Target, an acyl-CoA thioester hydrolase from Pseudomonadota: MQDQVQPTDPAATAWDFQNPFTLTVAPEPADIDGLGHTNNAVYVRWCEAIGWAHSEALGLSLQDWQRLDRAVAIRRGEYDYLLPSAQGDALTLGTWITASDGKLTMERRFQLLRPRDGAVIMRGRWQLVCIEISSGRPRRLPPEFLQVYGPAMVAGGAP

Starting minibinder: GLRVVQELDFPGDYDLSKLADFTEEQLVEFFRNGGDPEAGISAKLEIWVDDERFDVSGDDELREFVRANMRVLRLIKAAKDRARQ

In silico complex, binder last:
């Protein structure tokens, strides 16, 4: 039996932007601190995982990064921890590419929701810098990155 | 609320391959000890509680910042190792 879509699905209306790439996540017993709450470091780990998953879903695999000799490094991470989560919570992590200067940088945002009540558990923001893998130095975004990430951008983003 | 800001501070032309030989644990220790101030490389951690800034050590936060970049650093190391063959 197909699950009914509720008219007031809080998760559907609580996303900061349209068209998130999402993963369902839940803490493991090892992720829970002594007060029964998810350790904030777990949210950062999930952000890293969904960032890679989103890029692969858009068509840029690890092999593509190696062939193009380009990757993106996190220069700045910002995290707002708004509400705790606990073992037994079903959570949805969403991510978007929200900006780029079209040359060297991109912005990725994250939002962690509890769909049951639409609560925003955490927001994250990364400032990313394109790196040449072979040298480890900053280098211009290749056309292939712009072609893949540009159309996926949701906040009107690139210059 | 609690806001955490982490930044890898380096000059725009810095060669990240210099960090690629570190293990995760070594890199955490490198930044805990202040990085390389002469080269302008550090990891900054800012913790804000209700808009008030606290300049405190955050071992878990520093470790997670390092970990989140480790895959890119490992790609750089692998390319560096192939070039030396």
């Amino acid at each position: 039996m197909q699950d009914q879509v509720q008219p007031t699905d809080p998760a559907a209306t609580a996303w900061d932007f349209q068209n998130p790439f999402t993963l369902t996540v839940a803490p493991e017993p090892a992720d829970i601190d002594g007060l029964g709450h998810t350790n904030n470091a777990v949210y950062v780990r999930w952000c890293e995982a969904i960032g890679w998953a989103h890029s692969e879903a858009l068509g840029l695999s690890l092999q593509d990064w190696q062939r193009l000799d380009r990757a993106v490094a996190i220069r700045r991470g910002e995290y707002d921890y708004l509400l705790p989560s606990a073992q037994g919570d079903a959570l949805t992590l969403g991510t978007w590419i929200t900006a780029s200067d079209g040359k060297l940088t991109m912005e990725r945002r994250f939002q962690l929701l509890r769909p049951r009540d639409g609560a925003v558990i955490m927001r994250g923001r990364w400032q990313l810098v394109c790196i040449e893998i072979s040298s480890g130095r900053p280098r211009r975004l290749p056309p292939e990155f712009l072609q893949v990430y540009g159309p996926a951008m949701v906040a009107g983003g690139a210059p | 609320g609690l806001r955490v800001v982490q930044e890898l501070d380096f000059p725009g032309d810095y060669d990240l391959s210099k960090l690629a030989d570190f293990t995760e644990e070594q890199l955490v220790e490198f930044f805990r000890n202040g990085g390389d101030p002469e080269a302008g490389i550090s990891a900054k951690l800012e913790i804000w509680v209700d808009d008030e800034r606290f300049d405190v050590s955050g071992d878990d936060e520093l470790r997670e910042f390092v970990r989140a970049n480790m895959r890119v650093l490992r790609l750089i190391k692998a390319a560096k190792d192939r070039a030396r063959q």

The site centered on an exposed target strand running through R75 to Y81. The binder's first strand paired with it through backbone hydrogen bonds, reinforced by salt bridges. The binder's third helix lay across target residues including V44, W52, I74 and I133, while its first helix reached target I131 and G136. All structures and binding outcomes here were computed, not measured. Each candidate was built on the incumbent, the best design so far, and compared with it.

The first candidate, L8F/L16I, left predicted binding essentially unchanged. Binder I16 preserved leucine's contacts with target I131 and G136. Binder positions 8 and 10 lost their hydrogen bonds to target R75, but new contacts around target N39, N40 and R45 may have compensated. The starting design remained the incumbent.

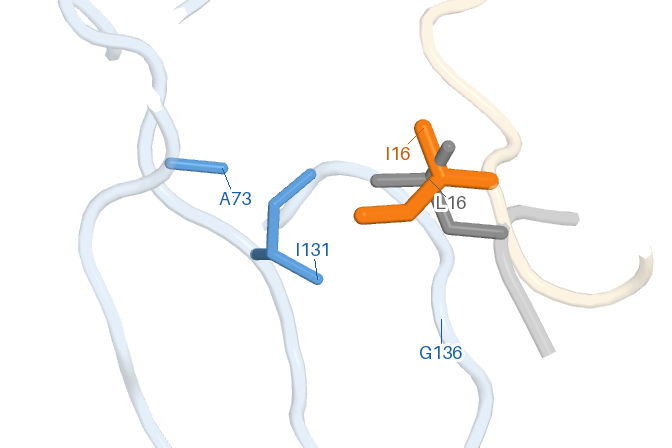
L16I near target A73, I131 and G136, with the old side chain gray, the new one orange and target residues blue. Here and below, any dashes link polar atoms that lie close in one sampled model; the text goes by what most predictions agree on, which may be fewer bonds.

With F10Q/G12Y, predicted binding was weaker. Binder F10 had hydrogen-bonded to target R75 through its backbone, whereas glutamine only grazed that residue. Binder Y12 reached target L104, but replacing a flexible glycine may have strained the loop.

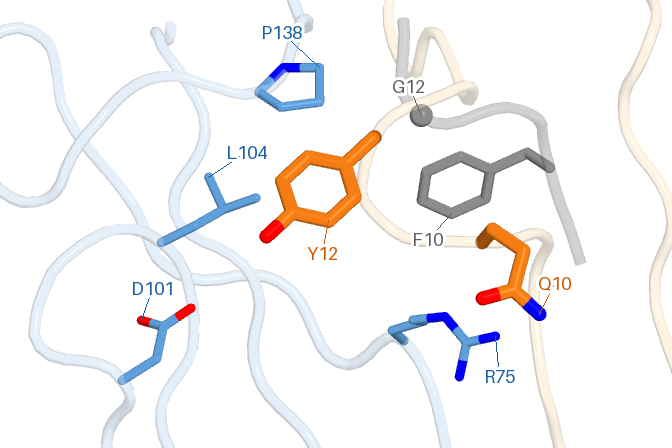
G12Y and F10Q with target R75, D101, L104 and P138.

E64D/A83R came out ahead in the prediction and became the incumbent. The shorter aspartate still rested against target A41 and V44. Near the end of the same helix, binder A83 had made no lasting contact, while arginine hydrogen-bonded to the backbone of target S134. That extra reach was a plausible source of the gain, though neither mutation was tested alone.

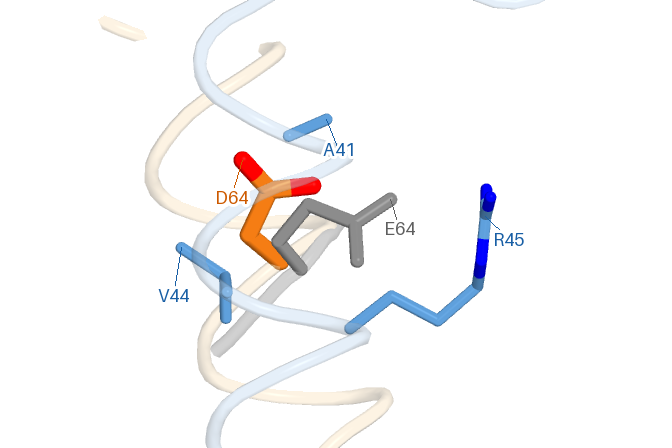
E64D beside target A41, V44 and R45.

V4E/R83Y was less likely to bind, by the model. Binder E4 maintained the strand pairing with target Y79 and added a hydrogen bond to target Y81. Tyrosine at binder position 83, however, lost the bond to target S134, consistent with arginine having been useful there.

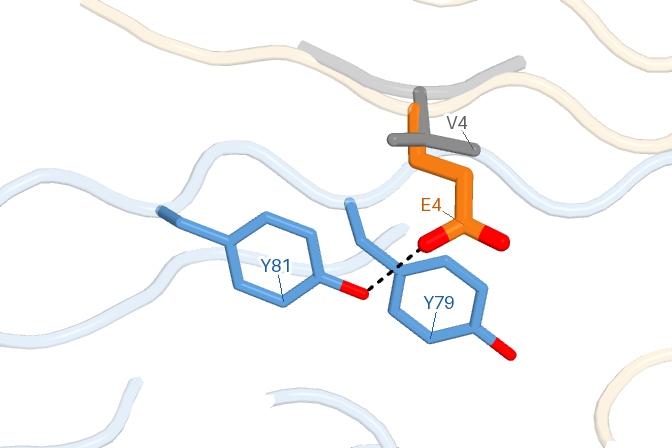
V4E with target Y79 and Y81.

Predicted binding improved with L16F/E61F, the next incumbent. Binder F16 kept leucine's contact with target I131 and backbone bond to target G136, and also lay against that glycine, which leaves room for a flat ring. Binder F61 only brushed target N40 and Y81, where glutamate had made no steady contact.

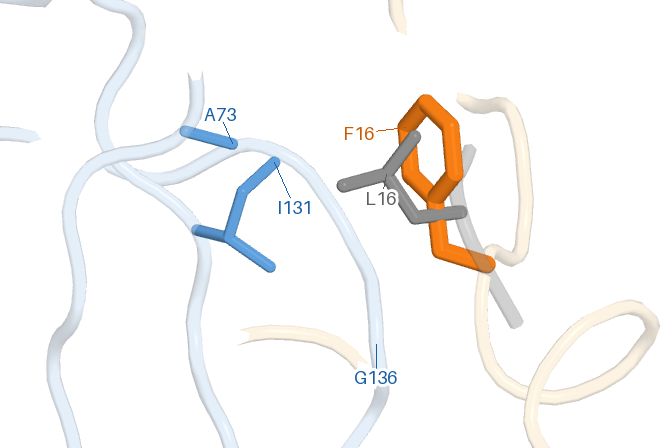
L16F near target A73, I131 and G136.

A68R/I76F made predicted binding much weaker, and the model could not place the binder reliably. In the incumbent, binder A68 had sat lightly against target V44, E48 and I74, and binder I76 had nestled against target I133 and G136. Either larger side chain might have crowded the helix off this surface.

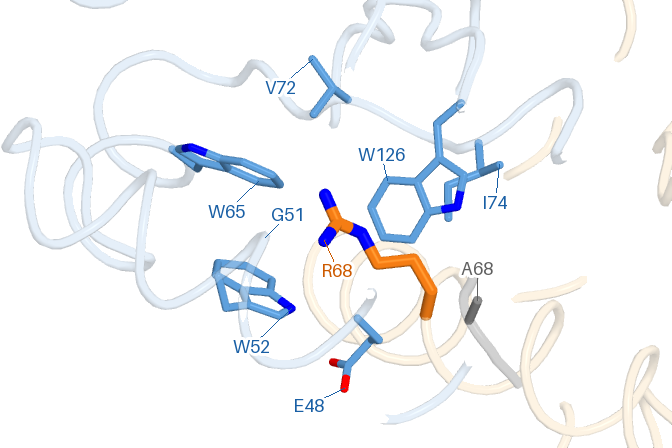
A68R amid target residues including E48, W52, W65 and I74.

F10W/A79W fell behind in the prediction. Binder W10 gave up phenylalanine's contact with target R75. Binder W79 touched target S134 instead of I133, and binder R83 lost its hydrogen bond to S134, suggesting that the bulky indole disturbed the end of the helix.

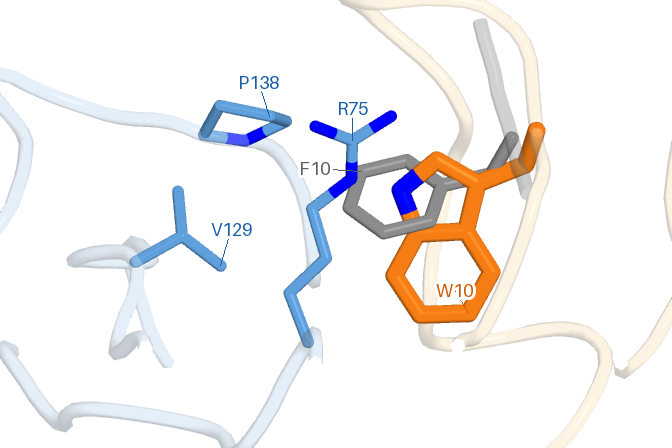
F10W with target R75, V129 and P138.

For F16Y/V72E, predicted binding was sharply reduced. Binder Y16 retained phenylalanine's contacts and added target A73. Binder V72 had covered target A71 and A73, but glutamate kept only A73. Burying a charge against these nonpolar residues was the likelier cost, although the tyrosine hydroxyl could have contributed.

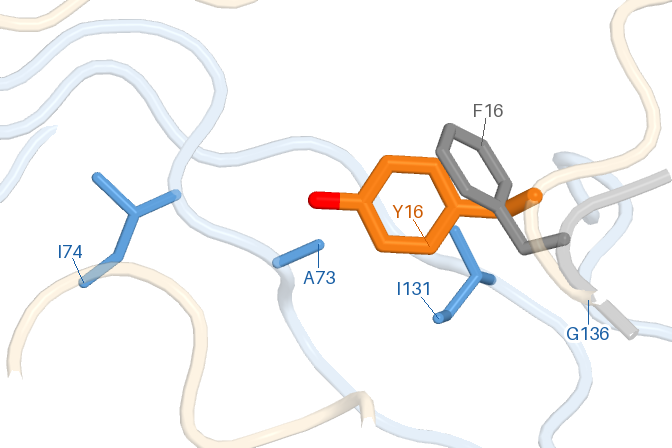
F16Y beside target A73, I74, I131 and G136.

E52P/F61E gave stronger predicted binding and took over as incumbent. The restored binder E61 hydrogen-bonded to target N40, which phenylalanine had merely skimmed. Binder P52 made only a glancing contact with target L35, where glutamate had made no steady one, but its neighbor R53 gained a backbone hydrogen bond to target H37. Proline may have helped by stiffening the loop in a suitable shape.

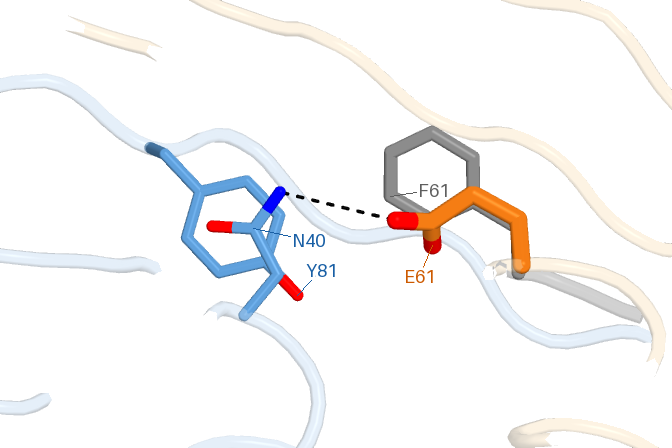
F61E with target N40 and Y81.

By the model, F54K/F65M was far less likely to bind. Binder F54 had lain against target Y81, L83 and P84, and binder F65 against target I74. Neither replacement held a steady contact, and the bond to target H37 vanished too. Flexible chains apparently substituted poorly for rings on these hydrophobic patches.

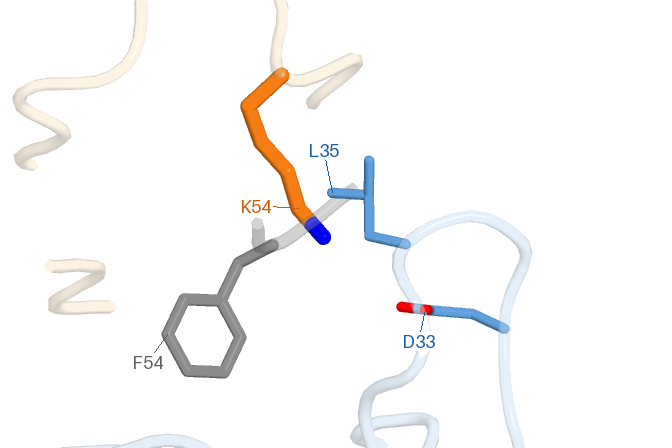
F54K near target D33 and L35, with the old binder laid onto the new pose.

L2D/V72F came out far behind in the prediction, with no trustworthy binding pose. Binder L2 had met target Y81 through both backbone bonding and nonpolar contact, a role that a short, charged aspartate would be expected to fill poorly. Phenylalanine may also have been too large for the space binder V72 occupied against target A71 and A73.

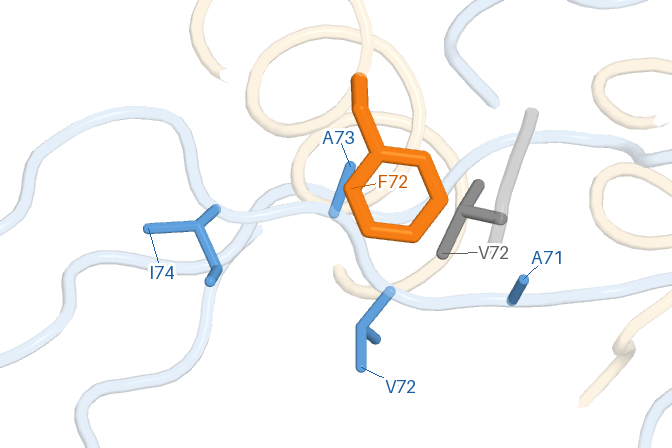
V72F with target A71, V72, A73 and I74, the variant laid onto the earlier design's pose.

G12D/F16L reduced predicted binding. Returning to leucine at binder position 16 preserved the backbone bond to target G136 but lost the close packing against it, which fitted a preference for phenylalanine. Binder D12 also lost glycine's faint contact with target P138, so the cause could not be pinned on one mutation.

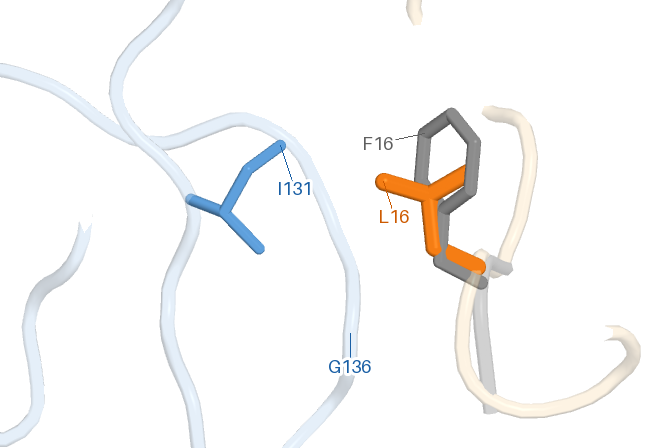
F16L beside target I131 and G136.

Predicted binding was much weaker for R71M/I76Y. Binder M71 kept arginine's contact with target W52 and added target W65. Binder Y76, though, left target I133 and G136 for S134 and S135, and contacts with target A71 and I74 disappeared along the helix. The ring may not have fitted where isoleucine had.

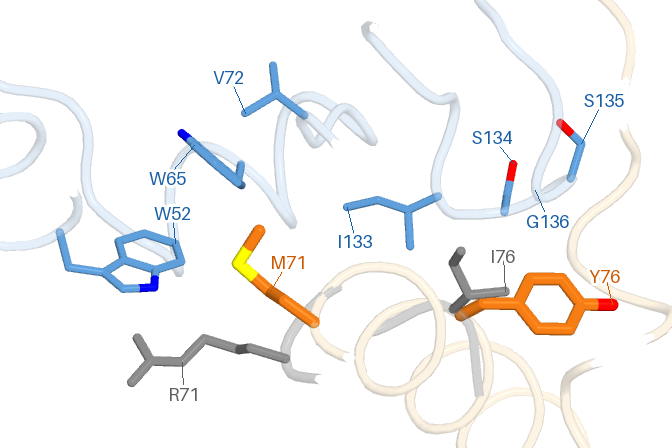
I76Y and R71M with target W52, W65 and I133 through G136.

R53L/I76T also trailed the incumbent in the prediction. Binder L53 retained the backbone bond to target H37 and the contact with target P84, but no longer leaned on the histidine. Binder T76 stayed against target I133 and hydrogen-bonded to its backbone, while trading target G136 for S135. The new polar bond seemingly did not repay the lost packing.

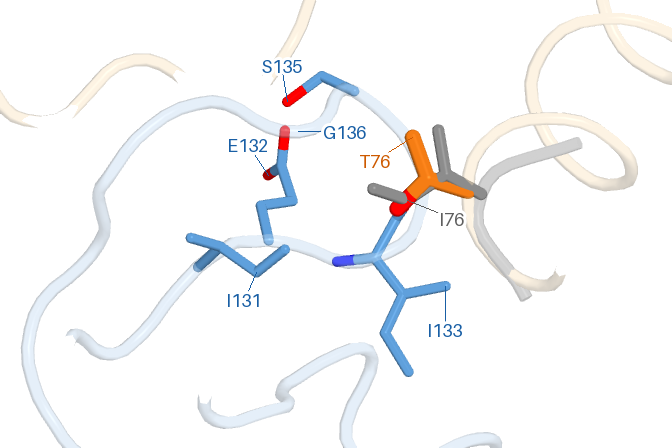
I76T near target I131, I133, S135 and G136.

With E7K/R67Y, predicted binding dropped steeply and the binder's placement became uncertain. Binder E7 had formed a salt bridge with target R76, so lysine would be expected to turn attraction into repulsion. Binder R67 had only lightly touched target E48, but tyrosine removed a complementary charge there as well.

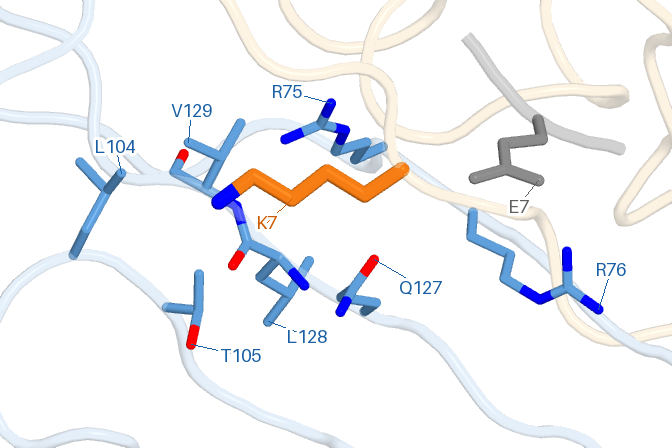
E7K with target R75, R76 and their neighbors, the variant laid onto the earlier design's pose.

The best design overall was the incumbent established by E52P/F61E. It differed from the start by L16F/E52P/E64D/A83R, and had much stronger predicted binding and a confidently modelled interface.

Final sequence: GLRVVQELDFPGDYDFSKLADFTEEQLVEFFRNGGDPEAGISAKLEIWVDDPRFDVSGDDELRDFVRANMRVLRLIKAAKDRRRQ

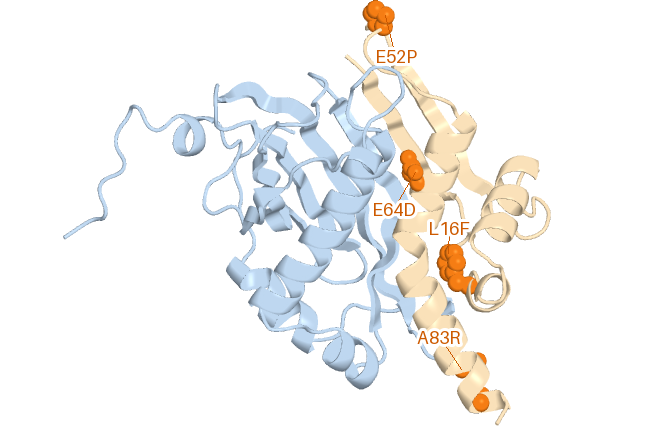
The final complex, with the target pale blue, the binder pale orange and the side chains that differ from the start as orange spheres.

Taken together, the predictions favored a binder strand paired with target R75 to Y81, with nonpolar L2 against target Y81 and complementary charges alongside: binder R3 for target E78 and D80, and binder E7 for target R76. They favored phenylalanine at binder positions 10, 16, 54 and 65, covering target R75, I131/G136, Y81/L83/P84 and I74 respectively. Along the third helix, small or branched nonpolar residues at binder positions 68, 72, 76 and 79 suited the close approach to target A71, A73, I74 and I133. At the rim, the preferred design used hydrogen bonds from binder R53, E61 and R83 to target H37, N40 and S134.

Because mutations came in pairs, individual preferences remained inferences. The predictions argued against bulky residues on the helix's close-fitting face, charges on hydrophobic patches, a positive charge opposite target R76, and replacing binder G12 in its loop.